A nanobody against an Enterococcus PTS EIIA type-2 domain

How does a binder grip a surface where greasy side chains lie among long, flexible, charged ones? Covering the greasy parts pays, but stripping water from a charge costs energy unless a partner takes its place. That was the problem posed by this site on a PTS EIIA type-2 domain-containing protein from Enterococcus. Every structure and outcome here came from computation, and none from an experiment.

The target sequence was: MNASPLYQIFLDRELISKQQVYQFIAETAVPLLTTKEKGQIVDSFIAREKIGNNQIADQVVLPHLENSLLKKSEIYLIRLKEEMQEWTKDIQNIKLIIVILLKEDETFEEKKEISNFTRKLADEQFLEKLLTLKTEADFYKEIQKNEEEK

The starting nanobody, numbered sequentially along its chain, was: QVQLVESGGGVVQTGDSLMLSCTVSGHTLSTYNAGWFRQTPRKQREFVAAIDNDGDIEIYGNSVKGRFTVSRDNAKNMVYLRMNSLKPEDTAVYFCAVSPIHSVLIAIPSQYAYWGQGTQVTVSS

In the starting model, the binder's CDR3 lay across the target's H64, L102, I114, T118 and L121. Its CDR2 met the helix running from target F108 to R119, and its framework reached target R119 and E124. Each trial mutated the current lead, initially this starting design.

We begin in CDR2. With D56→A, the predicted hold on the target was essentially unchanged. The aspartate had rested against target F108, which alanine only grazed, so that contact seemed to matter little. The mutation was not kept.

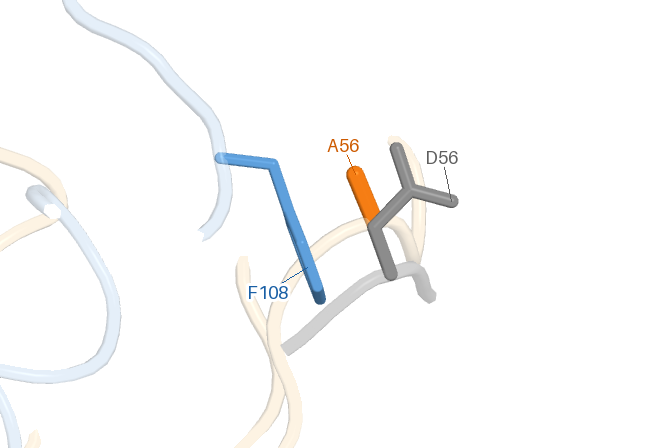
Binder D56→A beside target F108, with the old side chain gray, the new one orange and target residues blue, as in all the close-ups. Each close-up shows one of several predicted models, with close polar atoms joined by dashes; the description keeps to bonds found in a majority of the models.

The second trial, A107→L in CDR3, was computed to be strongly negative for binding. Alanine had nestled against target T118 and R119, whereas the leucine variant could not be placed reliably. A methyl group so close to a helix may have left no room for more.

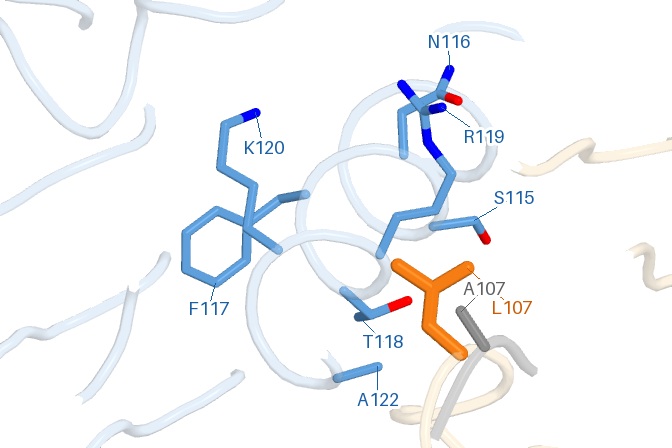
Binder A107→L laid onto the earlier design's pose, near target S115, T118, R119 and A122.

For L105→N, also in CDR3, predicted binding moved sharply downward. Leucine had leaned on target H64, and with asparagine no dependable arrangement of the complex emerged. Asparagine is similar in size but polar, suggesting that this spot preferred a hydrocarbon.

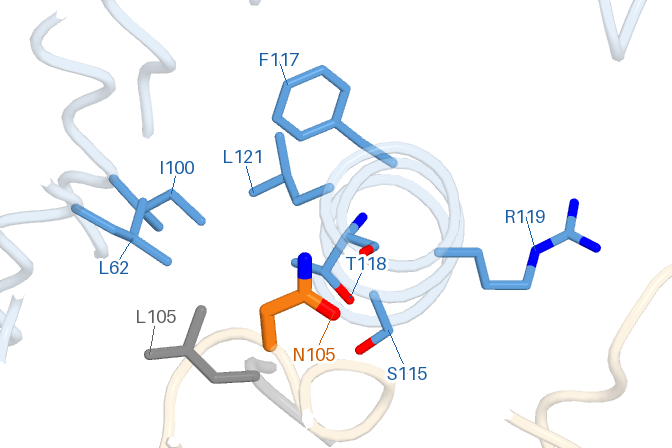
Binder L105→N laid onto the earlier design's pose, near target L62, I100, T118 and L121.

At the same position, L105→F came out as probably looser than the current lead. Phenylalanine sat against target S115 instead of H64 and hydrogen-bonded to it through the backbone. Binder I108 gained contact with target I56, and binder Q111 a hydrogen bond to H64. But target T118 lost both its hydrogen bond to the binder's V104 backbone and its packing with I108. Being greasy was apparently not enough, since the ring seemed to displace the loop.

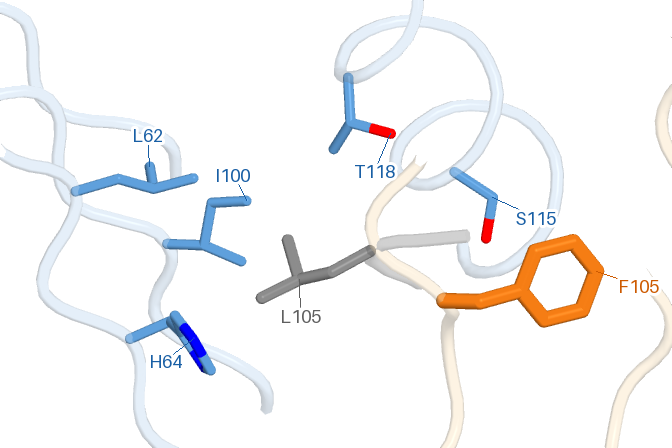
Binder L105→F among target L62, H64, I100, S115 and T118.

With E58→R and L105→W together, the modelled hold loosened. Binder E58 had only brushed target K112, L105 had lain against target H64, and the variant's position was too uncertain to read new contacts. Another oversized ring at 105 would fit the phenylalanine result, but arginine near a lysine could also have hurt.

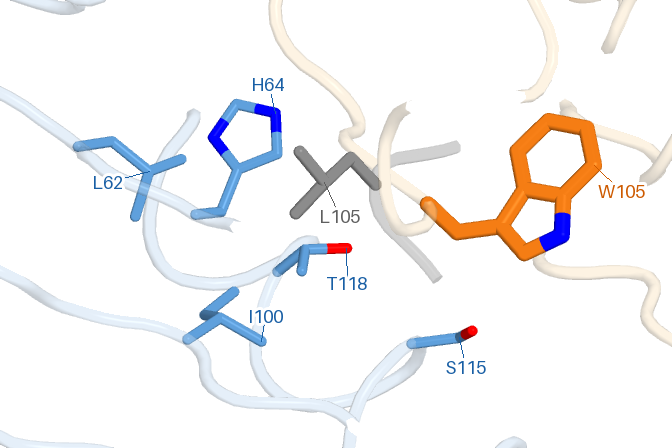
Binder L105→W, from the pair with E58→R, among target L62, H64, I100, S115 and T118.

Back in CDR2, I57→K was negative for computed binding. Isoleucine had covered target F108 and K111. Lysine still reached F108, but brought its positive charge close to K111, and repulsion plausibly explained the loss. Binder D56 also came off F108, while new packing of binder V104 on target S115 and binder I108 on target I56 did not compensate.

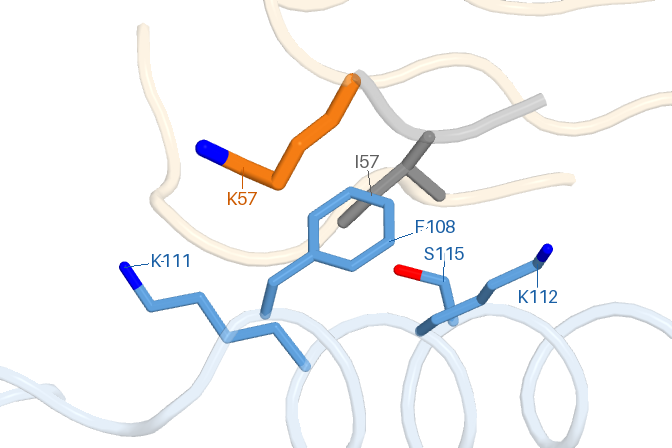
Binder I57→K beside target F108, K111, K112 and S115.

The seventh trial combined S103→R with A107→Q, and predicted binding fell steeply. Serine had scarcely met target K111 and S115, while alanine had fitted against target T118 and R119. The variant had no trustworthy placement. Either longer side chain might have crowded the helix, and their effects could not be separated.

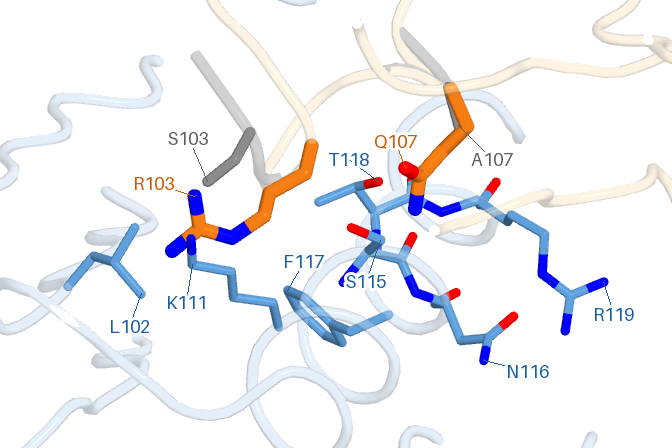
Binder S103→R and A107→Q laid onto the earlier design's pose, near target L102, K111, S115, T118 and R119.

The pair D56→F and A107→E looked likely to be far looser than the current lead. One might have imagined the ring stacking on target F108 and the glutamate pairing with target R119, each the old residue's neighbor. The model settled on no convincing complex, however. Crowding at 107 was again a candidate, though the phenylalanine could have contributed.

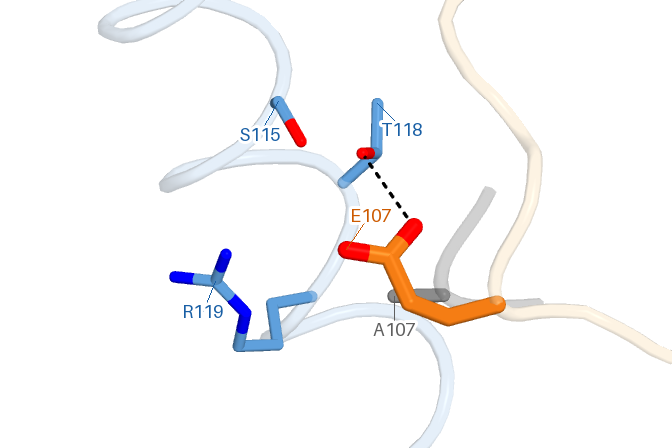
Binder A107→E, from the pair with D56→F, beside target S115, T118 and R119.

With I108→M and Q111→H in CDR3, the predicted grip weakened. Methionine kept isoleucine's contact with target L121 but traded T118 for I56, while binder L105 picked up T118. Glutamine had hydrogen-bonded to the backbone of target N53, and histidine found no lasting partner. That lost bond may have mattered, but neither mutation was tested alone. The starting design remained the current lead.

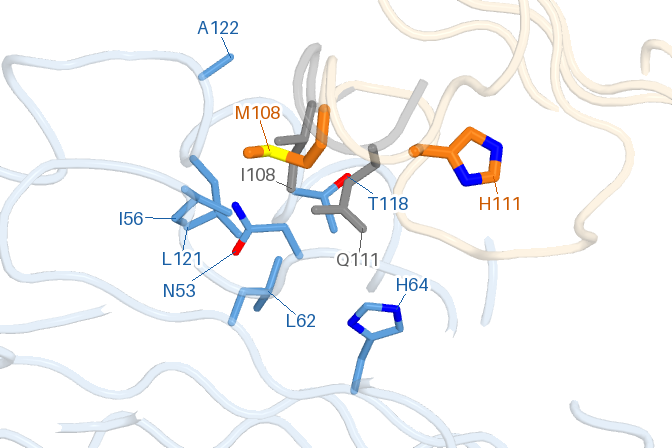
Binder I108→M and Q111→H near target N53, I56, T118 and L121.

The tenth trial, S103→G, was computed to be strongly positive for binding. Serine had made only glancing contact with target K111 and S115, and glycine made equally little with target E66, L102 and K111. The changes lay around it. Binder P100 now packed against target I51, binder H102 took over target H64 from L105, and the L105 backbone hydrogen-bonded to target S115. Binder D56 left target F108, and the V104 backbone lost its bond to target T118. Glycine takes little space and permits unusual backbone angles, so it probably let CDR3 settle more comfortably. This became the current lead, and G103 was carried forward.

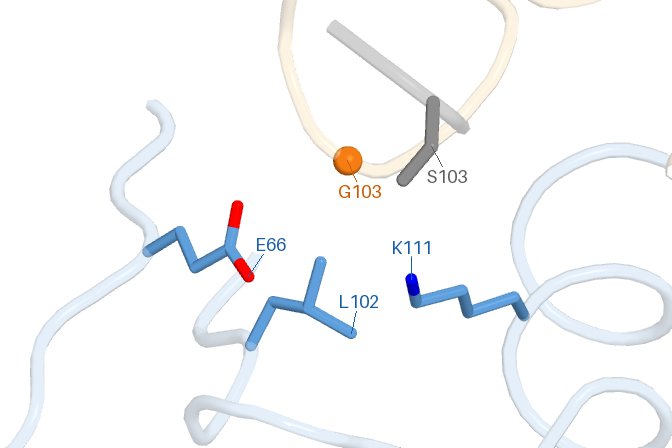
Binder S103→G near target E66, L102 and K111.

On that background, I57→D with I108→M sent predicted binding sharply downward. Isoleucine 57 had been lying against target F108, K111 and K112. Aspartate gave up K111 but formed a salt bridge with K112 and a hydrogen bond to target S115, and the binder's E58 backbone also bonded to K112. Methionine touched target I56 and L121, as isoleucine 108 now did, but the binder's A107 backbone lost its bond to target T118. The new polar contacts may not have repaid the cost of desolvating a charge, or methionine may have disturbed CDR3.

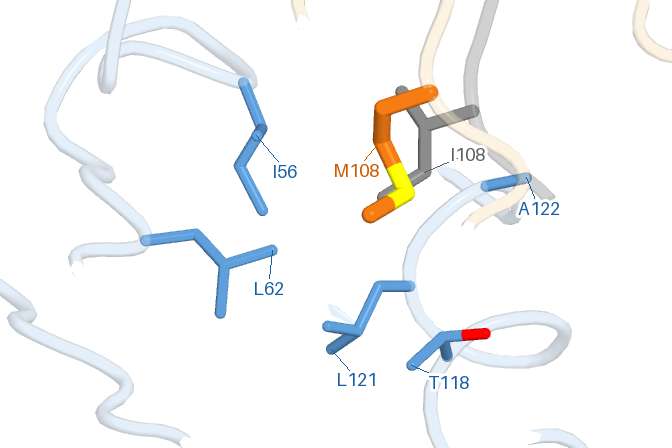
Binder I108→M, from the pair with I57→D, among target I56, L62, T118, L121 and A122.

Next, A107→M was expected to bind far more loosely than the current lead. Alanine had combined packing on target R119 with that backbone bond to T118. Methionine kept R119 and reached target A122, but the bond was gone. In the framework, binder Q44 lost target E124, F47 lost R119, and K65 came near R119's like charge. Binder I101 replaced H102 against target H64. Even a flexible side chain seemed to pry the binder out of position, consistent with every enlargement tried here.

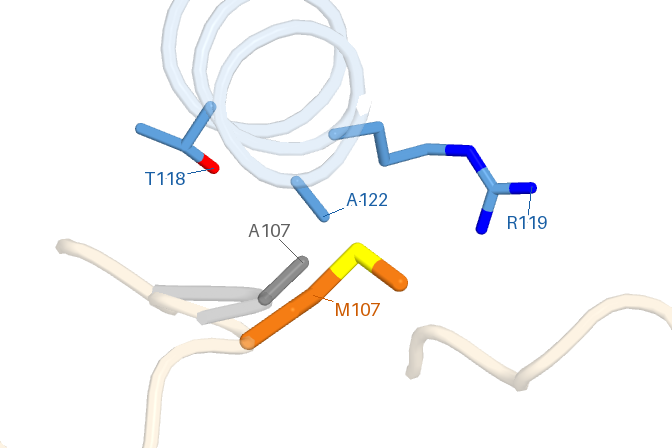
Binder A107→M beside target T118, R119 and A122.

With I59→T and H102→K, the modelled hold loosened greatly. Threonine gave up isoleucine's packing on target S115 and just skimmed R119. Lysine left target H64 and hardly engaged target R48 or E66, while binder I101 moved against R48 and H64. Binder Q44 and A107 lost their hydrogen bonds to target E124 and T118, and V104 came off target K111. Both mutations removed packing, so either could have been responsible.

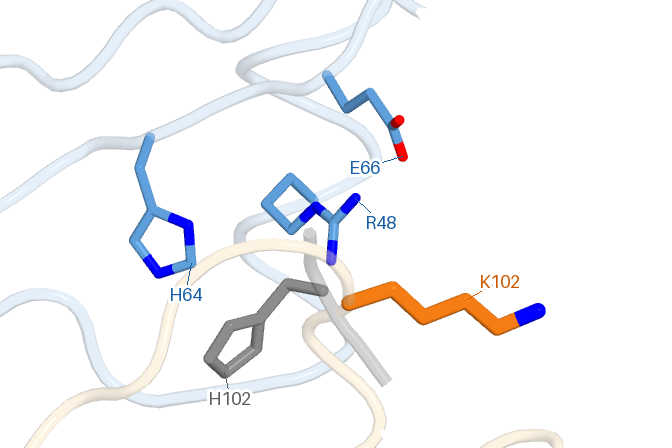
Binder H102→K, from the pair with I59→T, near target R48, H64 and E66.

The combination of H102→I and I108→V was positive for computed binding. Isoleucine lay against target H64 as histidine had, and valine retained target I56 and L121. With the partners unchanged, the contacts did not explain the gain. A greasier cover for H64 or a trimmer fit at 108 might have helped. Both mutations entered the current lead.

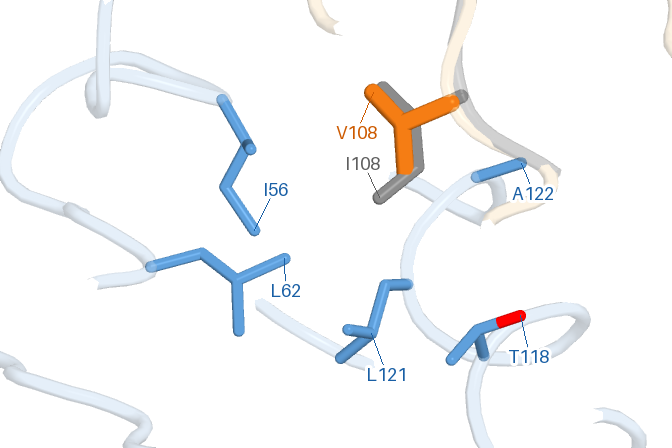
Binder I108→V, from the pair with H102→I, among target I56, L62, T118, L121 and A122.

For I57→L with E58→T, predicted binding moved upward. Leucine preserved the packing against target F108, K111 and K112, plausibly suiting the ring and the lysines' hydrocarbon stems. Where glutamate had only brushed K112, the threonine backbone now hydrogen-bonded to it. Binder N62 also gained a hydrogen bond to target E149, and binder I106 packed against target T118. The pair was kept, with the credit undivided.

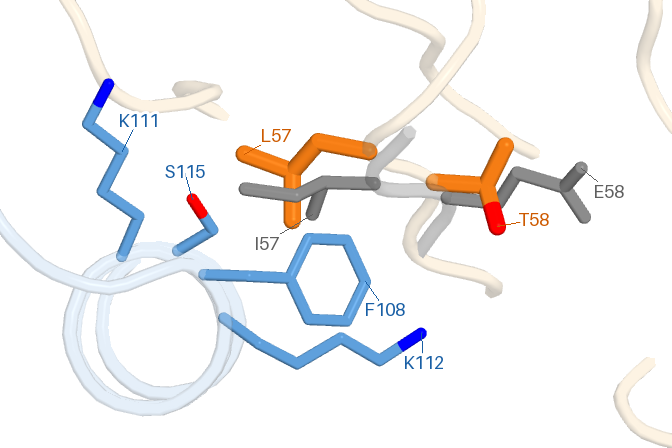
Binder I57→L and E58→T beside target F108, K111, K112 and S115.

That design was the best overall, carrying I57→L, E58→T, H102→I, S103→G and I108→V. Its interface was modelled with confidence, and it was predicted to bind far better than the start.

Its sequence was: QVQLVESGGGVVQTGDSLMLSCTVSGHTLSTYNAGWFRQTPRKQREFVAAIDNDGDLTIYGNSVKGRFTVSRDNAKNMVYLRMNSLKPEDTAVYFCAVSPIIGVLIAVPSQYAYWGQGTQVTVSS

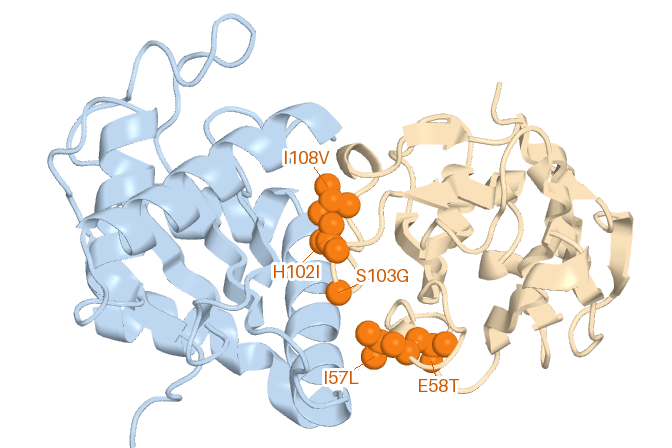
The whole final complex, with the target pale blue, the binder pale orange and side chains that differ from the start as orange spheres.

So what did this target want? Above all, the predictions favored a compact CDR3 lying close to the helix, with the backbones of binder L105 and A107 hydrogen-bonded to target S115 and T118. The clearest single preferences were glycine at binder 103, alanine at 107 and leucine at 105. Around them, the best model used aliphatic side chains: binder I102 on target H64, V104 on target L102 and I114, and V108 on target I56 and L121. Binder Q111 bonded to the backbone of target N53.

In CDR2, the predictions favored an uncharged, greasy residue at 57 against target F108 and its neighboring lysines. The best design also had T58 and kept I59, while the aspartate at 56 seemed dispensable. Binder F47, Y60 and N62 held target R119, although those framework positions were never varied. The changes to avoid, by these predictions, were anything larger than alanine at 107, asparagine or an aromatic ring at 105, and lysine at 57. Aspartate at 57, lysine at 102, arginine at 103 and methionine at 108 also looked doubtful, but were tested only in pairs.